Designing a minibinder against Thalassospira PilT

The surface that this binder covered on the twitching motility protein PilT from Thalassospira was mostly helical, with a strip of isoleucines and leucines, an aromatic residue toward either end, and several glutamates alongside. The 72-residue minibinder lay against it through its first and third helices. All structures and binding effects described here were computed, not measured.

Target sequence: MYLLDSDVIDELRKADTKQANDNVVSWANSVPTAGTFLSAITILELEIAILELEWQDEERGLIMRKWLDENVIPAFDGRVLPINEKVARTFARFHSRTRHSEGATLLAATALVHGLTVVTRNTDEFKQTGVPLCNPWDAPEEAPCNPDN

Starting binder: SWDAFKRLIKRYLSRARRLARKLKNGGDVLREIDDLERSLDDVDDGNDDTYSRFFKAVFLLYMRIRYLLRNQ

Backbone model:
Amino acid sequence: MYLLDSDVIDELRKADTKQANDNVVSWANSVPTAGTFLSAITILELEIAILELEWQDEERGLIMRKWLDENVIPAFDGRVLPINEKVARTFARFHSRTRHSEGATLLAATALVHGLTVVTRNTDEFKQTGVPLCNPWDAPEEAPCNPDN
Amino acid sequence: SWDAFKRLIKRYLSRARRLARKLKNGGDVLREIDDLERSLDDVDDGNDDTYSRFFKAVFLLYMRIRYLLRNQ
């Protein structure tokens, strides 16, 4: 079962206009929707980015707002994992070496608590956490995230 | 670590402050952000309740900013 990083969800947004990477779309079609999860931190980061976009470009902000509220939130209803005490305790064990990796470390802690594989383009940010990783941009014969095998 | 979490929360508060400065009546929101940052700085070692509390406070802060932006 899988915990999706924000880059995966953003790539899948482009699938409706056929602008998404073929390997990512193929991976997403190969896994049960019920086996995919988001962290509350991912929802927060999407909300912040959309608020900033709405201020800078109202038309594009409205499009992205509609996507978050009408597609993402309903699709993951009941599958958004909280930042609770168990996640926080796990997160506290990790050292983040860069300011940009705090979010990744929190996502990894969430995945470890729930026995999930982190799905992301940026696997290097997670390697020191020991969390299982999947990069769906990789070709299927090279990718460790083959759900049928 | 608590220090890594504090840096993450401060990054979210910094982004919130930039949004709040653009509000017509953002003074109360700016004060709330300052209060949250002060509360965060007053905690030397986070415990399990502290992590959850500050994340929820940031989330609610952003929902309040969303409400104000839609209604100004």
């Amino acid at each position: 079962m899988y915990l999706l990083d924000s880059d995966v969800i953003d790539e899948l947004r482009k699938a409706d206009t056929k602008q998404a990477n073929d390997n990512v779309v193929s991976w997403a079609n190969s896994v049960p929707t019920a086996g995919t999860f988001l962290s509350a931190i991912t929802i927060l980061e999407l909300e912040i980015a959309i608020l900033e976009l709405e201020w800078q470009d109202e038309e594009r902000g409205l499009i992205m707002r509609k996507w978050l509220d009408e597609n993402v939130i309903p699709a993951f209803d009941g599958r958004v994992l909280p930042i609770n005490e168990k996640v926080a305790r796990t997160f506290a064990r990790f050292h983040s070496r860069t300011r940009h990796s705090e979010g990744a470390t929190l996502l990894a802690a969430t995945a470890l608590v729930h026995g999930l594989t982190v799905v992301t383009r940026n696997t290097d940010e997670f390697k020191q956490t020991g969390v299982p990783l999947c990069n769906p941009w990789d070709a299927p014969e090279e990718a460790p995230c083959n759900p049928d095998n | 670590s608590w220090d890594a979490f504090k840096r993450l929360i401060k990054r979210y508060l910094s982004r919130a402050r930039r949004l709040a400065r653009k509000l017509k009546n953002g003074g109360d929101v700016l004060r709330e952000i300052d209060d949250l940052e002060r509360s965060l700085d007053d905690v030397d070692d986070g415990n399990d309740d502290t992590y959850s509390r500050f994340f929820k406070a940031v989330f609610l802060l952003y929902m309040r900013i969303r409400y104000l932006l839609r209604n100004q």

Each design was made from the parent, meaning the best binder up to that point. Substitutions always refer to binder residues.

Design 1 was F5->W/F55->W. In the parent, F5 rested on target F91, and F55 on target A40, I41, L44 and I83. In comparison to the parent, this binder showed a large loss of predicted affinity. It could not be placed reliably on the target. One or both indoles may have been too bulky.

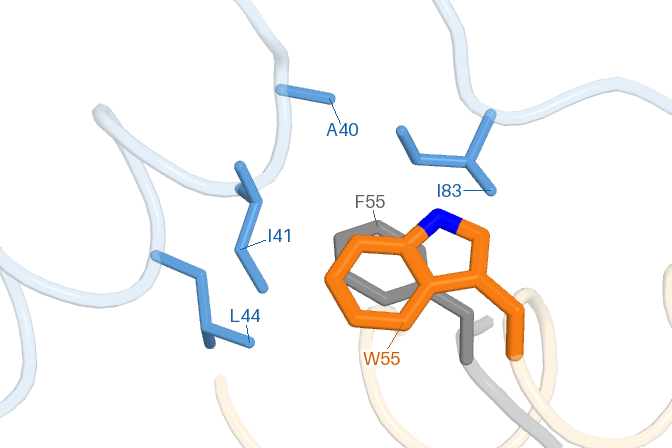
F55->W is shown with the old side chain in gray, the new one in orange, and target A40, I41, L44 and I83 in blue. These views use one predicted model apiece and draw its polar contacts as dashes; some don't hold up in repeat predictions, and the text doesn't count them.

Design 2, R7->K, changed a helix 1 arginine that formed a salt bridge with target E102. The variant was predicted to be a much weaker binder than the parent. Its binding mode was uncertain. Since lysine kept the charge, arginine's reach or its several hydrogen bond donors probably mattered.

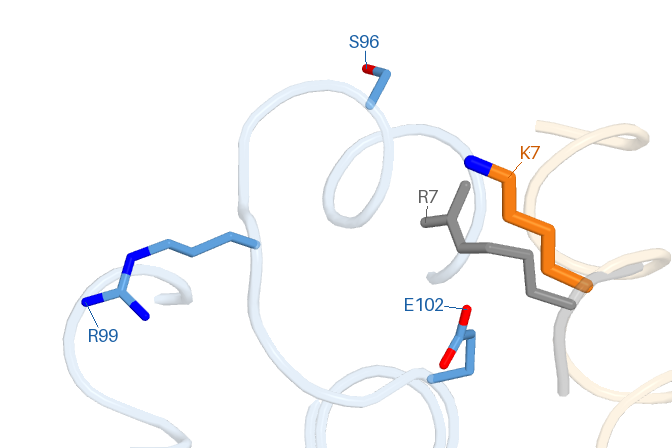
R7->K is shown beside target S96, R99 and E102.

Design 3, R7->Y/Y51->H, replaced the same arginine and a helix 3 tyrosine lying against target A88 and F91. With this pair, the modelled association seemed to deteriorate sharply. No dependable complex emerged. Losing the salt bridge, shrinking the aromatic contact, or both could have been responsible.

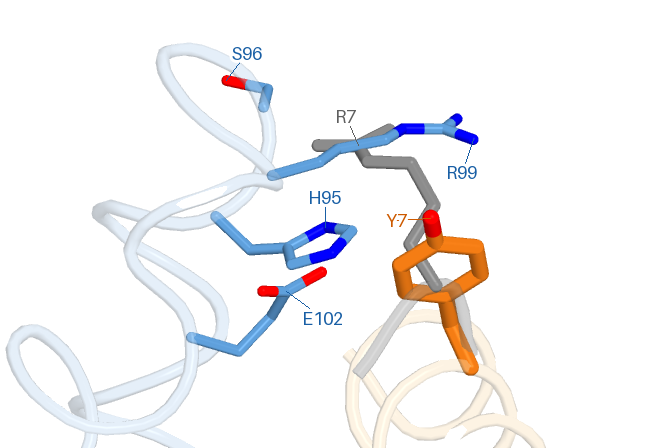
R7->Y appears with target H95, S96, R99 and E102.

Design 4 was Y12->M/F55->Q. Binder Y12 touched target I41, L44, E45 and I48 and hydrogen-bonded to that glutamate, while F55 covered the adjoining nonpolar patch. Computed affinity fell far below the parent's. The binder had no clear placement, plausibly because two rings had been taken off the hydrophobic strip.

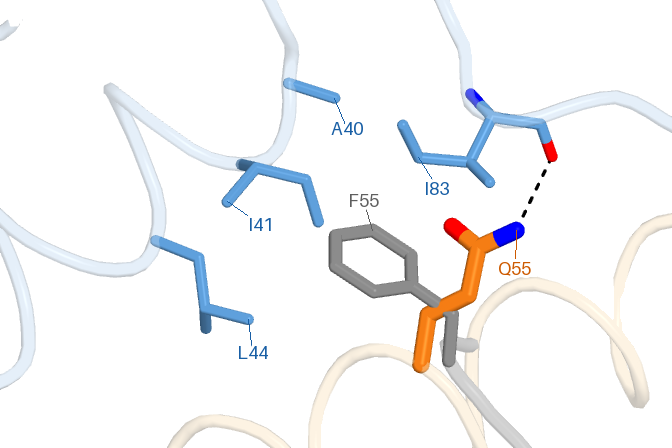
F55->Q is drawn among target A40, I41, L44 and I83.

Design 5, R7->Q, put a neutral amide in place of the arginine paired with target E102. This variant was expected to bind much more weakly than the parent. Its contacts could not be assigned, but glutamine's inability to form a salt bridge was a likely cause.

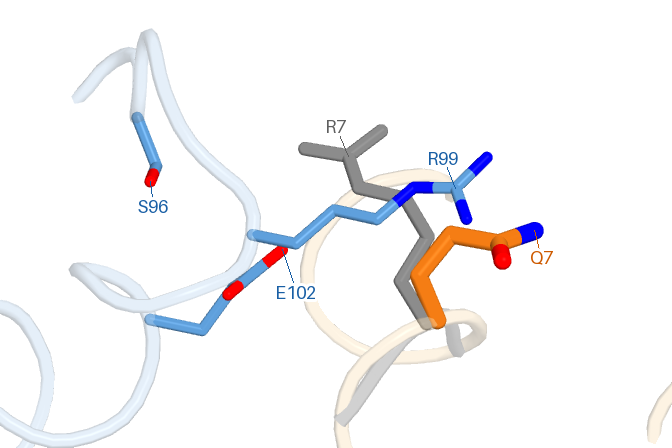
R7->Q is overlaid on the parent's pose, near target S96, R99 and E102.

Design 6 was S1->Y/Y12->W. The backbone of S1 hydrogen-bonded to that of target F91 and F94, and Y12 sat on the hydrophobic strip. With these substitutions, predicted association appeared to worsen greatly. The arrangement of the chains was unresolved. Tryptophan, larger than tyrosine and without its hydroxyl, may have fitted poorly, though it was not tested alone.

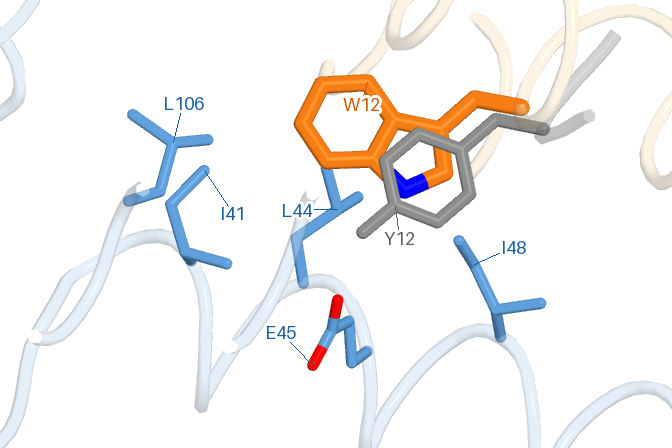
Y12->W is shown against target I41, L44, E45, I48 and L106.

Design 7, D48->E/S52->D, altered helix 3, where D48 touched target E85 and paired with target R89, and S52 grazed target I83. Relative to the parent, the binder showed a steep drop in computed affinity. No trustworthy geometry was obtained. Extra negative charge near target E85 may have been repelled.

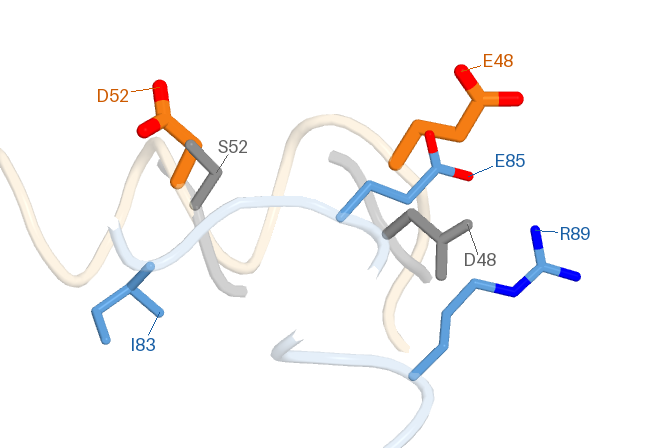
D48->E/S52->D appears with target I83, E85 and R89.

Design 8, L19->K, replaced a helix 1 leucine that leaned on target L51 and E52. The variant was a far weaker binder than the parent in the prediction. It found no well-defined position, which suggested that a charge near the glutamate could not make up for leucine's nonpolar contact.

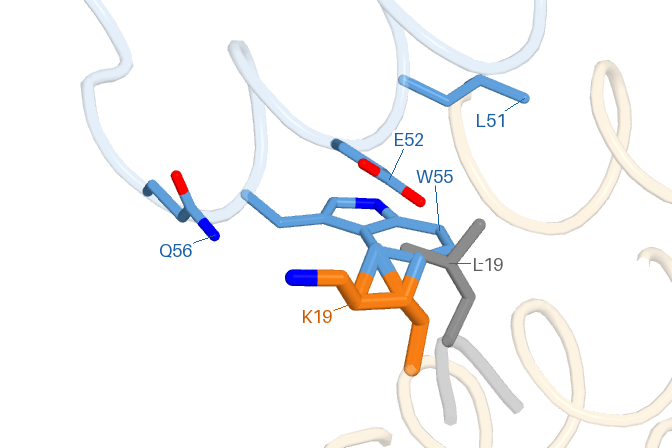
L19->K is drawn with target L51, E52, W55 and Q56.

Design 9, S1->M/A4->R, changed the terminal serine bonded to the target's backbone and an alanine touching target E102. With both in place, modelled association seemed to deteriorate severely. No contacts could be read with confidence. Arginine may have lacked room where alanine had fitted.

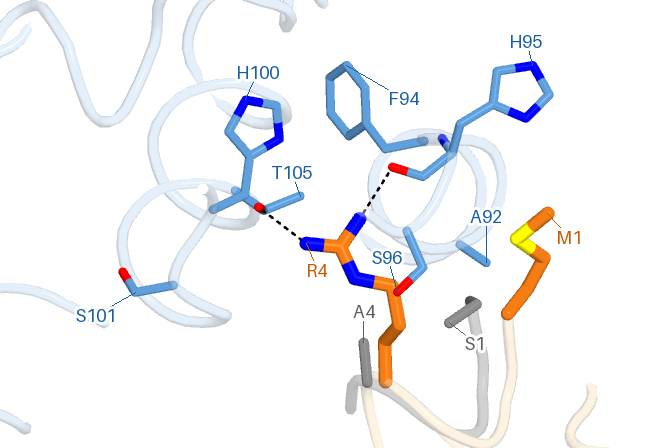
S1->M/A4->R is shown near target A92, F94, H95, S96, H100, S101 and T105.

Design 10 was L23->F/D49->K. Loop residue L23 had no lasting target contact, and D49 on helix 3 sat close to the similarly charged target E85. Compared with the parent, this binder showed a gain in predicted affinity, and both substitutions were carried forward. K49 only brushed target E85, F23 made no steady contact, and binder L69 gained one with target E54. Relief of charge repulsion was a plausible explanation, although neither substitution was isolated.

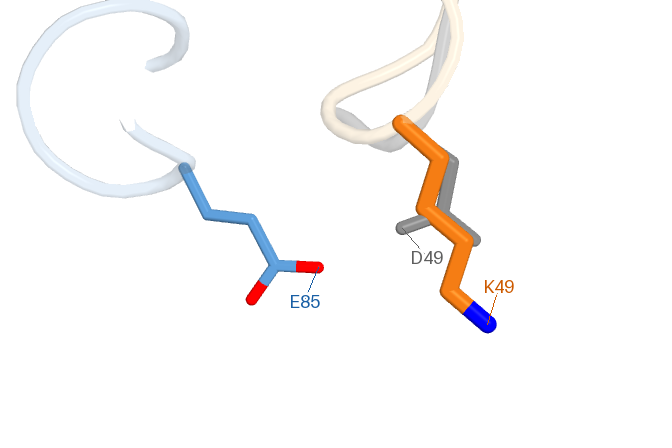
D49->K is shown next to target E85.

Design 11, D48->A, removed a carboxylate that formed a salt bridge with target R89 but also lay near target E85. The variant was predicted to be a stronger binder and became the parent. Alanine still touched both residues, so the repulsion had apparently cost more than the salt bridge supplied. Alanine's preference for helices may also have helped.

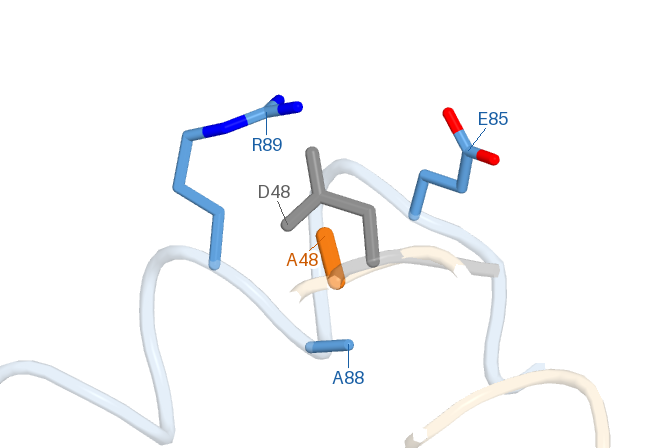
D48->A appears with target E85, A88 and R89.

Design 12 was K22->R/F55->M. Binder K22 lay on target W55, and binder F55 occupied its nonpolar patch. With this pair, computed association seemed to deteriorate, and the parent was kept. R22 preserved the tryptophan contact, but M55 retained only target I83, and binder R11 lost its salt bridge to target E102. Poorer coverage of the patch may have explained the decline, though R22 could have contributed.

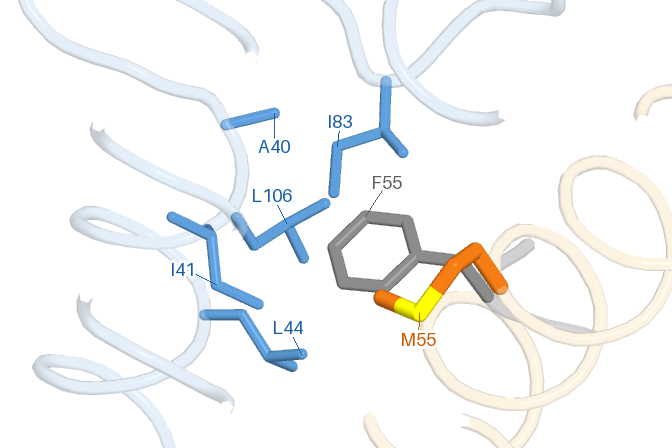
F55->M is drawn among target A40, I41, L44, I83 and L106.

Design 13, S52->Q/K56->N, changed a serine hydrogen-bonded to the backbone of target I83 and a helix 3 lysine with no persistent target contact. The binder showed higher predicted affinity than the parent and replaced it. Q52 traded the hydrogen bond for contact with target N84, while N56 stayed uninvolved. Glutamine may have suited this spot better, but the gain could not be assigned to either substitution.

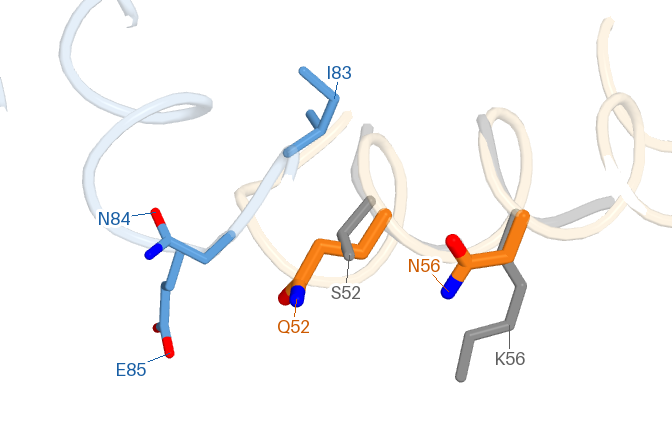
S52->Q/K56->N is shown with target I83, N84 and E85.

Design 14, R21->K/Q52->A, replaced a helix 1 arginine lacking a steady target partner and the glutamine resting on target N84. The variant was about the same as the parent in modelled binding and was not retained. A52 just skimmed target I83 and N84, and some outlying contacts disappeared, including one that binder F23 had by then made with target W55. The glutamine's packing therefore seemed dispensable, unless K21 compensated.

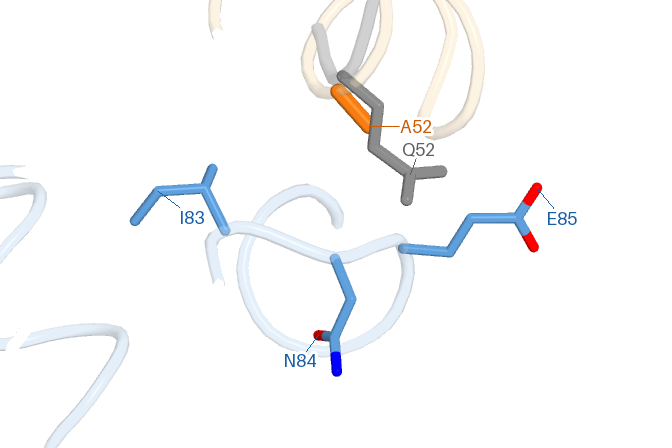
Q52->A appears beside target I83, N84 and E85.

Design 15 was F5->T/R7->D. F5 lay against target F91, while R7 paired with target E102 and hydrogen-bonded to the backbone of target S96. With these substitutions, predicted association seemed to weaken drastically. T5 still touched target F91, but D7 faced target E102 with the same charge, and binder S1 lost its backbone bonds to target F91 and F94. Harm from the charge reversal would fit the other results at position 7, although the lost ring may have added to it.

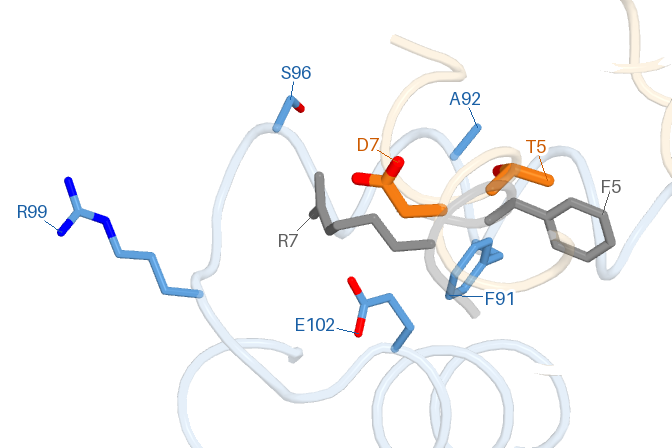
F5->T/R7->D is drawn with target F91, A92, S96, R99 and E102.

Design 16, Q52->N, shortened the side chain touching target N84 by one methylene. In comparison to the parent, the binder showed a loss of computed affinity. N52 hydrogen-bonded to the backbone of target I83, as serine had, and binder S1 lost its bond to target F91. Because alanine had been tolerated, shortness alone was an unlikely cause. A polar group held against that backbone may have shifted the binder unfavorably.

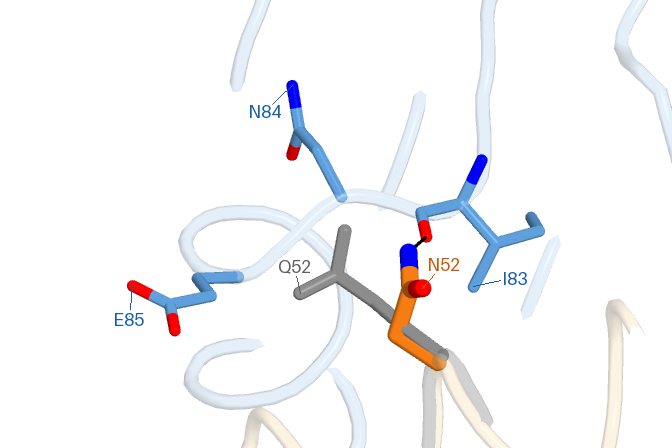
Q52->N is shown near target I83, N84 and E85.

Design 17, R11->K, changed the other helix 1 arginine paired with target E102. The variant was essentially no different from the parent in predicted binding, and the parent stayed. K11 kept the salt bridge, suggesting that either positive side chain could serve here.

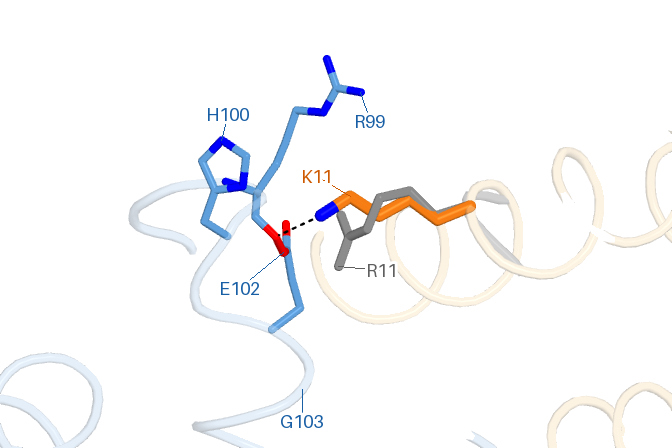
R11->K appears with target R99, H100, E102 and G103.

The best binder overall was design 13, which carried L23->F/D48->A/D49->K/S52->Q/K56->N. It had a confidently modelled interface and was predicted to bind far better than the starting design.

Final binder: SWDAFKRLIKRYLSRARRLARKFKNGGDVLREIDDLERSLDDVDDGNAKTYQRFFNAVFLLYMRIRYLLRNQ

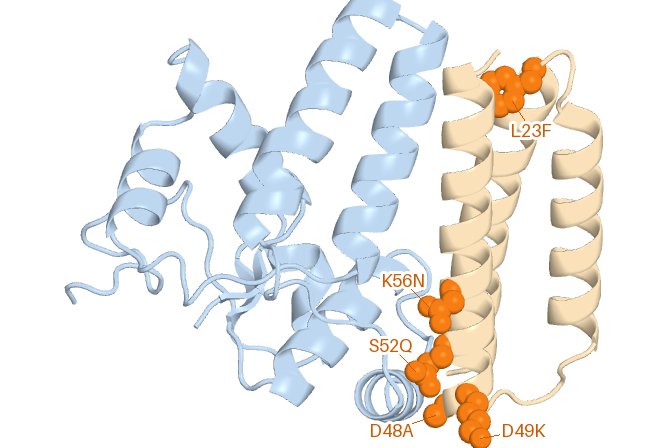
The whole final complex is shown with the target in pale blue, the binder in pale orange, and side chains that differ from the start as orange spheres.

Taken together, the predictions favored an aromatic center, with binder Y12, F55, F59 and Y62 over the target helix running from A40 to L51, flanked by binder F5 and Y51 on target F91 and by the nonpolar binder L19 on target L51. Every design that altered F5, Y12, Y51 or F55 fared worse, though always with a second substitution, and F59 and Y62 were never varied. Opposite target E102, binder position 7 called for arginine specifically, whereas position 11 also accepted lysine. Binder R15 and R66, both untested, supplied further salt bridges.

Near target E85, the predictions favored a binder surface free of acids, with alanine at 48, lysine at 49, and glutamine or possibly alanine at 52. They argued against carboxylates facing target E85 or E102, lysine at binder position 19, asparagine at 52, and swapping the central rings for larger or nonaromatic side chains.